User: The target is a TfoX N-terminal domain-containing protein from Microbacteriaceae.

Target sequence: MAEGFNQAFADVAFALQSDPDDDVTLDGDRLLVKGRLFAYLDGSALVVDLPAPRSADLIERGVAQPATGSTAATGAWTAITAEDDWPELASEAHQFVGEPAVGRDS

Starting minibinder sequence: SKRERAITSLLEQIFMVVLRHMEKLGKPVTAGSSKKLKEEAFKMFRKLAKGILPLVPLTDDQLRDFFFKALAAHN

Backbone model:
């Protein structure tokens, strides 16, 4: 039986790997920035590592659910089932995890 | 073999993802495109194929042969 192919996840991976910085690694259903996991596919949901206030807002609005990952999140693991939201939120997670000192230091 | 056909099917799907996204970026890729543009698309195809199929031992030569054969057959 052929392994399932998730086109929406592949679309997200393409977009992130087309960045000229070339700092995103795809490993099966996992996306890493400079070796740090920031997104992964869990069944039909994309789980992304977002700043805790952002994650809480999405959950309060009913568009996301809390999740866990194999590694500790920088912010909060957040499960997104609406595929239309995946590109934007994966990009936010990429920026957040990839530049945590710059992006979070105020 | 059955495994080889499954791998080929996945590579075909990855190939189509690459072409669709290159088109969305305003860079449609065909067999007649410049060498530079075709190599750009192949670079993305290689990244996605190795990432999606990390346990399948595909060499760069095998991926290149697949990509350019698929591109030549694609109208």
């Amino acid at each position: 039986m052929a392994e399932g192919f998730n086109q929406a996840f592949a679309d997200v991976a393409f977009a992130l790997q087309s960045d000229p910085d070339d700092d995103v690694t795809l490993d099966g259903d996992r996306l890493l920035v400079k070796g740090r996991l920031f997104a992964y596919l869990d069944g039909s949901a994309l789980v992304v590592d977002l700043p805790a206030p952002r994650s809480a807002d999405l959950i309060e609005r009913g568009v996301a659910q809390p999740a866990t990952g194999s590694t500790a999140a920088t912010g909060a693991w957040t499960a997104i089932t609406a595929e239309d939201d995946w590109p934007e939120l994966a990009s936010e997670a990429h920026q957040f995890v990839g530049e945590p000192a710059v992006g979070r230091d105020s | 073999s059955k495994r080889e056909r499954a791998i080929t099917s996945l590579l075909e799907q990855i190939f189509m993802v690459v072409l669709r996204h290159m088109e969305k970026l305003g860079k449609p890729v065909t067999a007649g495109s410049s060498k530079k543009l075709k190599e750009e698309a192949f670079k993305m195809f290689r990244k996605l194929a190795k990432g999606i199929l990390p346990l399948v031992p595909l060499t760069d030569d095998q991926l290149r042969d697949f990509f350019f054969k698929a591109l030549a057959a694609h109208n």

All structures and binding outcomes here are computed predictions, not measurements.

Compare the binder mutant Lys47→Ile with the starting design, the initial reference: which binds the target more tightly?

Reply: The reference does, by a large predicted margin. Lys47, in the binder's second helix, forms a salt bridge with Asp22 in a target loop. Isoleucine is shorter, branched and uncharged, so it cannot pair with that acid, and the mutant finds no reliable placement on the target. Lys47 stays.

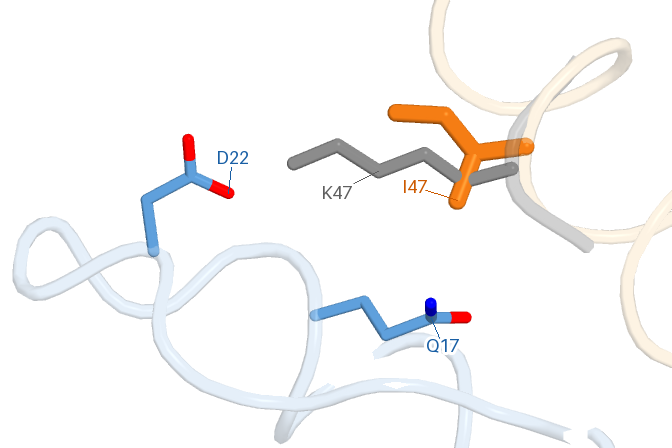
Lys47→Ile is shown with the old side chain in gray, the new one in orange, and target Gln17 and Asp22 in blue. Each close-up shows one of several predicted models, with close polar atoms joined by dashes; a bond that most other predictions lack is treated as absent in the text.

User: Does Ile52→Phe reduce how well the binder holds onto the target?

Reply: No, the predicted hold becomes firmer. Ile52, also in the second helix, only grazes target Phe5, Ala10, Leu26 and Gly28. Phenylalanine settles against Phe5, Phe9, Ala10 and Leu26, which suggests that its ring fills a hydrophobic space that isoleucine leaves partly empty. Binder Pro54 loses its contact with target Gly28, but the mutant still comes out ahead and becomes the reference.

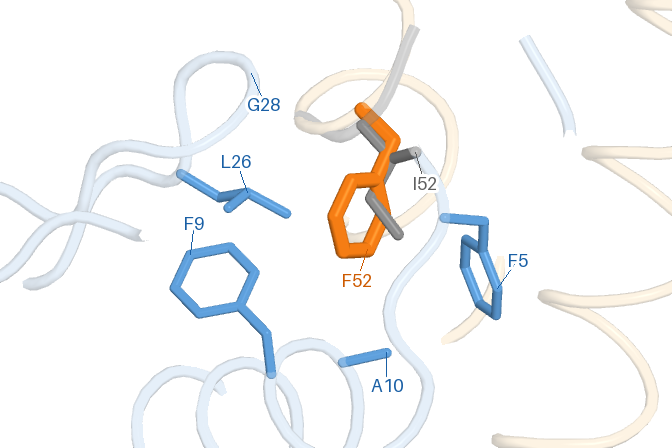
Ile52→Phe is shown among target Phe5, Phe9, Ala10, Leu26 and Gly28.

User: True or false: Lys47→Leu + Leu48→Ala changes binding very little.

Reply: False; predicted binding deteriorates sharply. Leucine at 47 still touches target Gln17, but gives up lysine's hydrogen bond to that residue's backbone and the salt bridge with Asp22. Alanine at 48 keeps target Phe14 and loses Ala13. Contacts also shift elsewhere, with binder His21 moving its hydrogen bond from target Asp11 to Ser18. The cost cannot be divided between the two edits, and neither is kept.

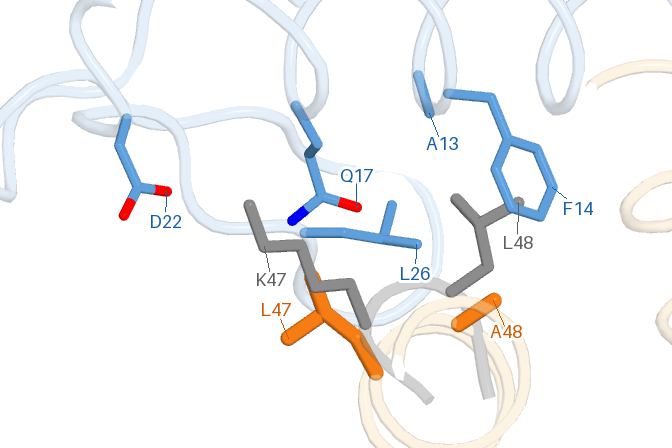
Lys47→Leu + Leu48→Ala is shown with target Ala13, Phe14, Gln17, Asp22 and Leu26.

User: Which binds more tightly, the Arg20→Lys mutant or the reference?

Reply: Neither; they look equivalent in the predictions. Arg20, in the binder's first helix, rests against target Gln7 and forms a salt bridge with Asp11. Lysine loses the Gln7 contact but preserves the charge pair, so that extra contact appears dispensable. The reference keeps arginine.

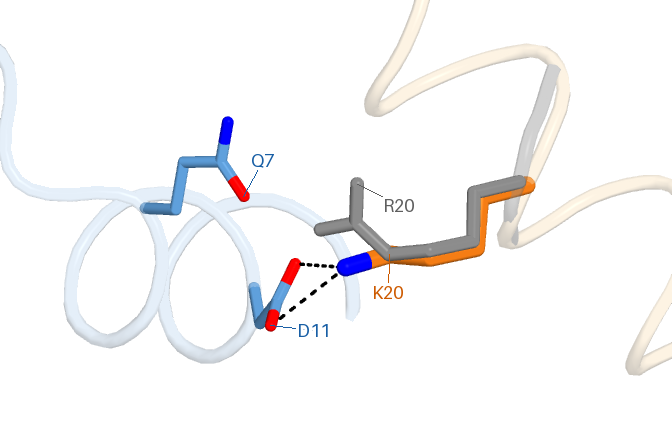
Arg20→Lys is shown beside target Gln7 and Asp11.

User: Does Arg20→Lys + Leu48→Thr loosen the binder's hold?

Reply: Yes, the predicted hold is greatly reduced, and no dependable bound arrangement emerges. Since Arg20→Lys alone makes little difference, Leu48→Thr is the likely cause, although a combined effect is possible. Leu48 lies against target Ala13 and Phe14, a nonpolar surface that the shorter, more polar threonine would probably cover poorly. Both edits are dropped.

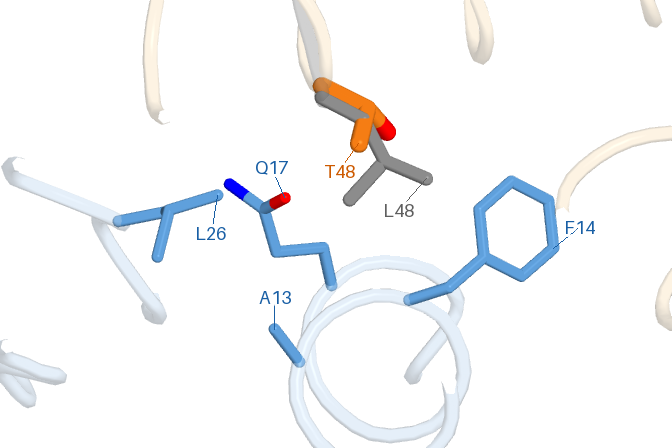
Leu48→Thr is shown with target Ala13, Phe14, Gln17 and Leu26.

User: True or false: Gln13→Met leaves binding much as it is.

Reply: True, according to the predictions. Gln13, in the binder's first helix, touches target Phe5. Methionine does too, and also reaches Met1 and Ala2 at the target's amino terminus. Chain ends are often mobile, which may be why the added contacts bring no clear benefit. The reference is unchanged.

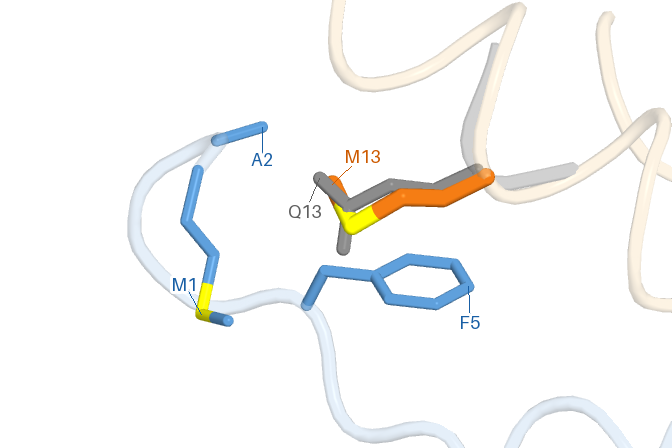
Gln13→Met is shown near target Met1, Ala2 and Phe5.

User: Between Lys47→Ser and the reference, which is the tighter binder?

Reply: The reference is predicted to be far tighter. Serine can hydrogen-bond to target Gln17, but it loses lysine's packing against that residue and the salt bridge with Asp22. Like the isoleucine and leucine mutants, it removes the positive charge at 47, which points to the charge pair as an important anchor. Lysine remains.

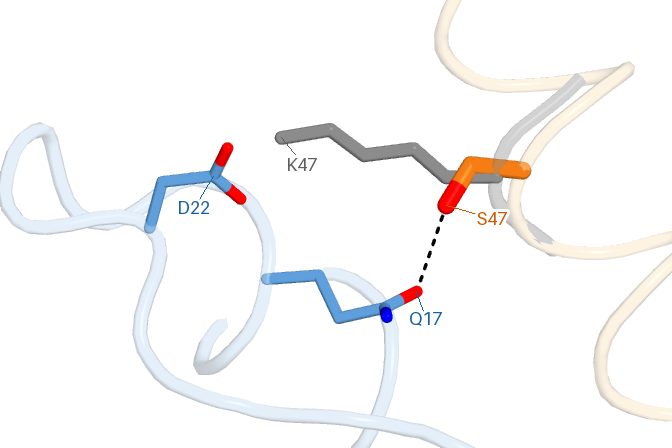
Lys47→Ser is shown with target Gln17 and Asp22.

User: Does Ile14→Val weaken the hold on the target?

Reply: No, the modelled hold is essentially unaffected. Valine is one carbon smaller than isoleucine, yet from this first-helix position it still meets target Phe5. Either branched hydrophobic side chain seems adequate, and the reference retains Ile14.

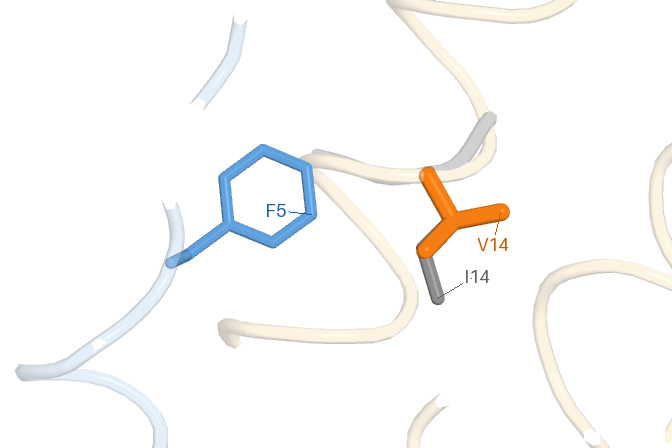
Ile14→Val is shown beside target Phe5.

User: True or false: Phe52→Trp makes little difference to binding.

Reply: False; predicted binding is far worse. Phe52 nestles among target Phe5, Phe9, Ala10 and Leu26, whereas the tryptophan mutant cannot be placed on the target with confidence. The double ring may be too bulky for the space, though there is no trustworthy structure to confirm a clash. Phe52 stays.

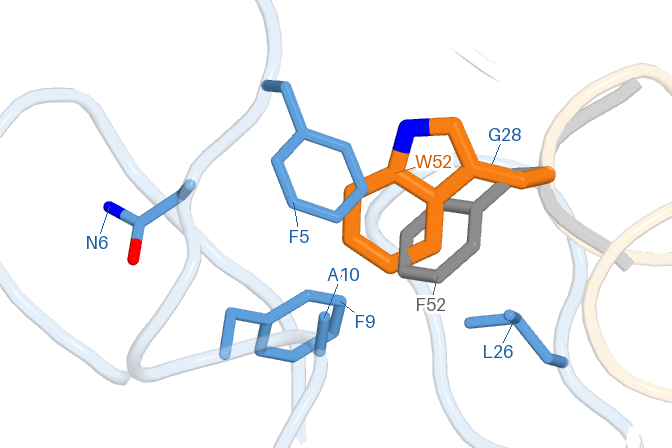
Phe52→Trp is shown among target Phe5, Asn6, Phe9, Ala10, Leu26 and Gly28.

User: Compare Gln13→Asn + Met44→His with the reference: which binds more tightly?

Reply: The mutant does, in the predictions. Asparagine at 13 maintains the contact with target Phe5. In the binder's second helix, Met44 lies against target Phe14, Gln17 and Ser18, and histidine keeps Phe14 and Ser18. Binder Ile14 also loses contact with Phe5, so the contacts alone do not explain the gain. A polar ring might suit a spot between an aromatic residue and a serine, but neither edit can be credited separately. Both enter the reference.

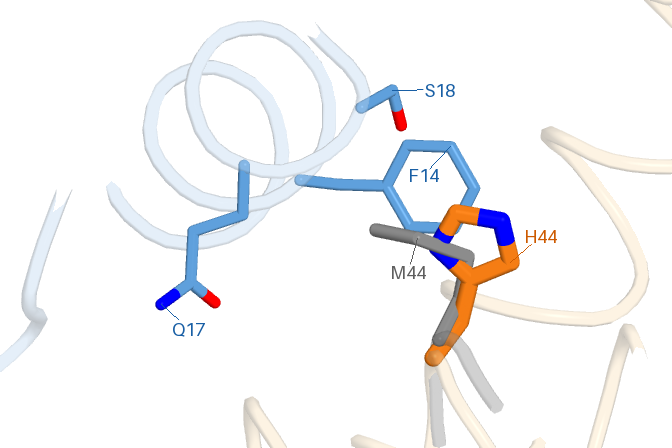
Met44→His is shown with target Phe14, Gln17 and Ser18.

User: Does Val17→Glu reduce the binder's grip?

Reply: Yes, the predicted grip is reduced. Val17, in the first helix, sits against target Phe5 and Ala10. Glutamate keeps both contacts and adds a hydrogen bond to the backbone of target Asp11, but it also brings a negative charge close to that acid. Repulsion, together with the cost of putting a polar group on a nonpolar patch, plausibly outweighs the new bond. The edit is not kept.

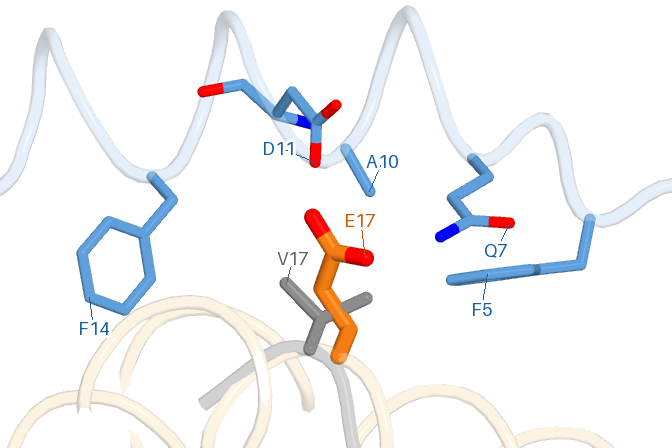
Val17→Glu is shown with target Phe5, Gln7, Ala10, Asp11 and Phe14.

User: True or false: binding hardly changes with Phe52→Lys.

Reply: False; computed binding falls off steeply, and the mutant has no well-defined position on the target. The edit removes the ring that contacts target Phe5, Phe9, Ala10 and Leu26. Burying a charge among those nonpolar residues, with no acid to pair with, is likely to be costly. The reference keeps phenylalanine.

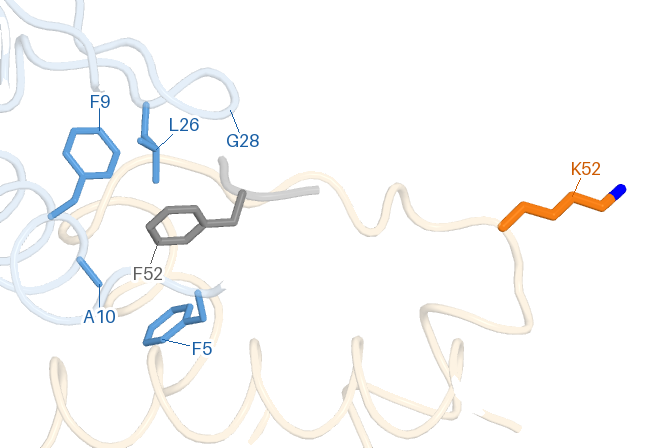
Phe52→Lys is overlaid on the reference's pose, with target Phe5, Phe9, Ala10, Leu26 and Gly28.

User: Which holds the target more tightly, Val17→Gln or the reference?

Reply: The reference, and the predicted gap is large. Glutamine still touches target Phe5 and Ala10, and it adds hydrogen bonds to Asp11 and the backbone of Gln7. Because this neutral residue also loses, charge repulsion cannot be the whole problem at 17; the position seems to prefer a compact, nonpolar side chain. The contacts do not explain why the loss is larger than with glutamate. Val17 stays.

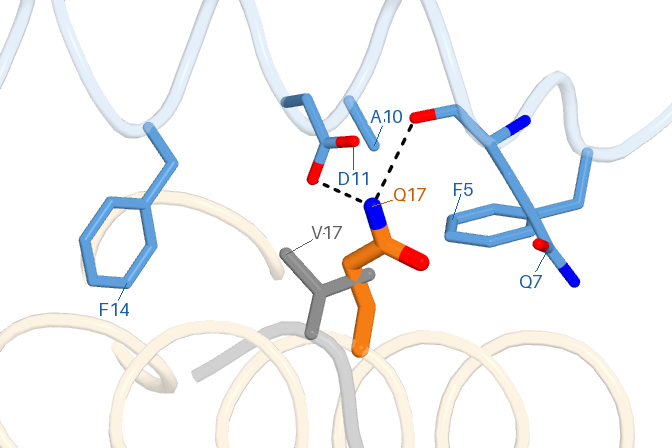
Val17→Gln is shown with target Phe5, Gln7, Ala10, Asp11 and Phe14.

User: Does His44→Phe + Phe52→Tyr weaken the binder's hold?

Reply: Yes, the hold is expected to be much weaker. Phenylalanine at 44 meets target Phe14 and Ser18, just as histidine does. Tyrosine at 52 keeps target Phe5, Ala10 and Leu26 but loses Phe9, perhaps because its hydroxyl fits poorly in this nonpolar space. That makes position 52 the likelier culprit, although the edit at 44 could contribute. Neither is carried forward.

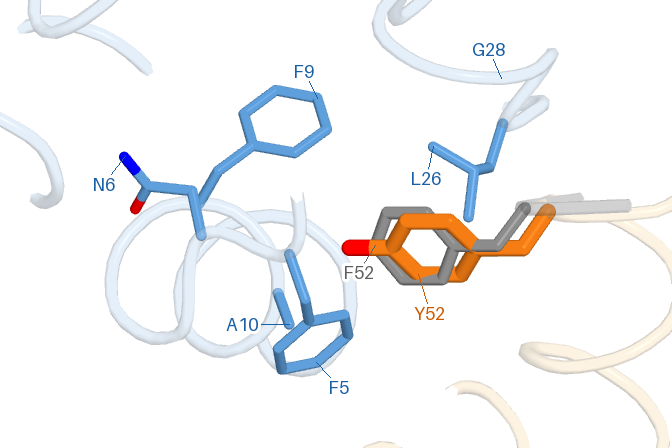
Phe52→Tyr is shown among target Phe5, Asn6, Phe9, Ala10, Leu26 and Gly28.

User: True or false: compared with the reference, His21→Asn changes binding very little.

Reply: False; predicted binding improves. His21, in the first helix, hydrogen-bonds to target Asp11 and presses against both Asp11 and Phe14. Asparagine preserves the hydrogen bond and the Phe14 contact, while binder Met22 and Leu25 gain contacts with Phe14. The smaller side chain may let this end of the helix close around the target's ring. This mutant becomes the reference.

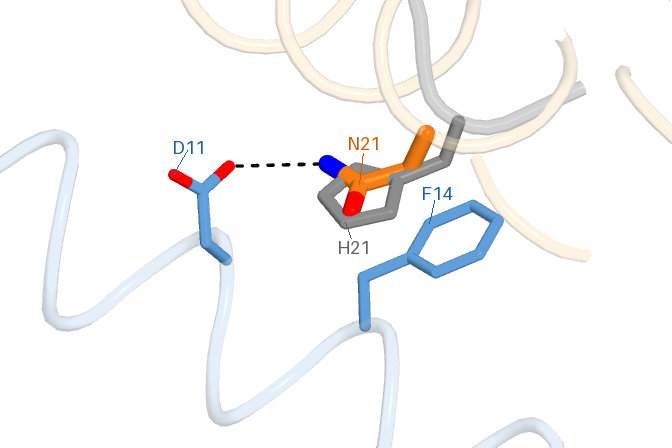
His21→Asn is shown beside target Asp11 and Phe14.

User: Set Lys24→Arg against the reference: which binds more tightly?

Reply: Neither; their predicted binding is about the same. Lys24, in the first helix, only brushes target Asp11, whereas arginine forms a salt bridge with it. Binder Arg20 and Asn21 already engage that acid, so another partner may have little to add. The edit is not adopted.

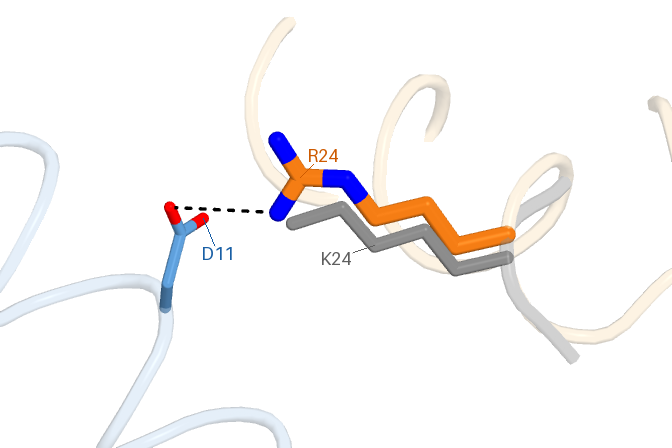
Lys24→Arg is shown near target Asp11.

User: Does Ser9→Gly + His44→Trp reduce how well the binder holds on?

Reply: No, the computed hold is about the same. Ser9, in the first helix, skims target Met1 and Ala2, and glycine skims only Ala2. Tryptophan at 44 keeps target Phe14 and Ser18 and adds Gln17. However, binder Val18 and Met22 lose contact with Phe14, and binder Leu48 with target Ala13. The gains and losses may cancel, and the reference stands.

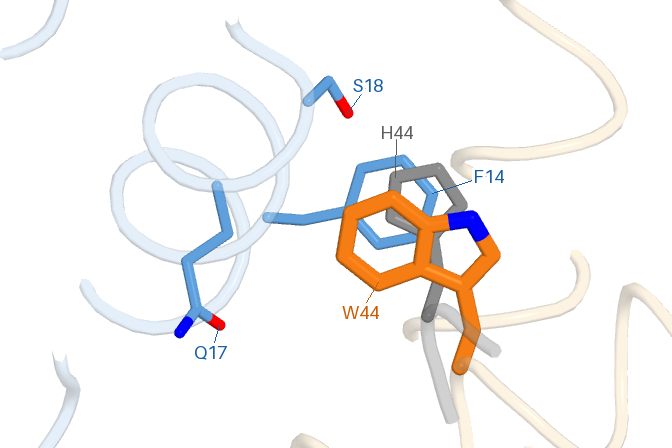
His44→Trp is shown with target Phe14, Gln17 and Ser18.

User: True or false: Ile7→Gln has little effect on binding.

Reply: True, as modelled. Position 7 is in the binder's first helix, and neither residue makes a consistent contact with the target, which probably explains why a polar replacement is tolerated. The reference retains Ile7.

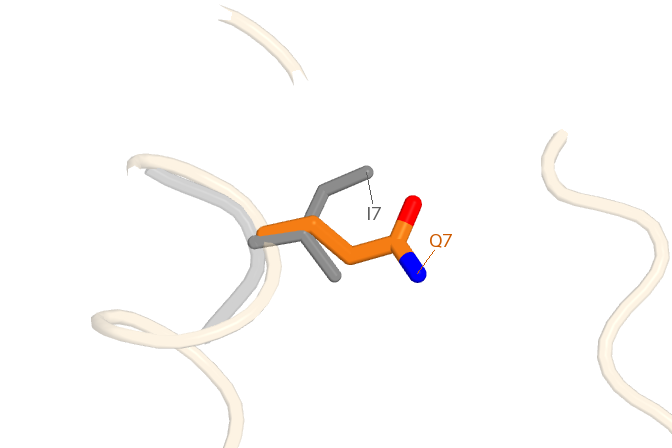
Ile7→Gln is shown with no target residue close enough to draw.

User: Which design ranks best overall?

Reply: The one carrying Gln13→Asn + His21→Asn + Met44→His + Ile52→Phe. It is predicted to bind far better than the starting design, and its interface is modelled with confidence.

Its sequence is: SKRERAITSLLENIFMVVLRNMEKLGKPVTAGSSKKLKEEAFKHFRKLAKGFLPLVPLTDDQLRDFFFKALAAHN

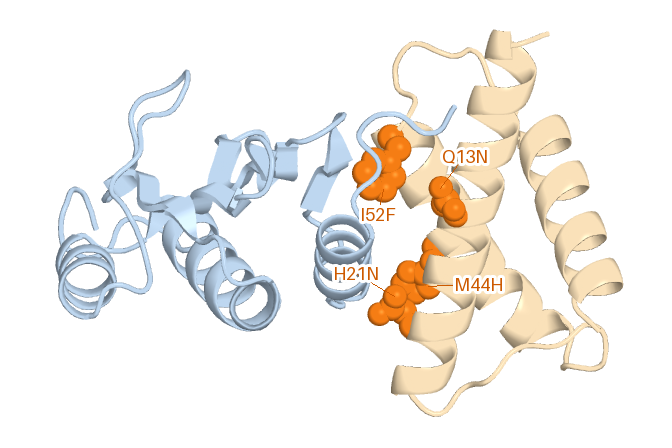
The whole complex is shown with the target in pale blue, the binder in pale orange, and binder Asn13, Asn21, His44 and Phe52 as orange spheres.

User: What does this target want from a binder?

Reply: The predictions favor well-fitted cover for two hydrophobic patches. Target Phe5, Phe9, Ala10 and Leu26 receive binder Phe52, with a compact, nonpolar Val17 alongside and binder Leu10, Asn13 and Ile14 also meeting Phe5. Target Phe14 is surrounded by binder Val18, Met22, Leu25, His44 and Leu48, and position 48 appears to need leucine's nonpolar bulk.

Around those patches, they favor specific polar partners: binder Lys47 for target Asp22, and arginine or lysine at 20 plus a small hydrogen-bonding asparagine at 21 for target Asp11. Binder Gly51 adds a backbone hydrogen bond to target Gly28.

They argue against removing the charge at 47, shrinking Leu48, placing long polar side chains at 17, or replacing Phe52 with tryptophan, lysine or probably tyrosine. Binder positions 7, 13, 14 and 24 look more forgiving. Extra contacts alone do not ensure tighter predicted binding, which seems to depend more on matching each side chain's size and polarity to the surface it meets.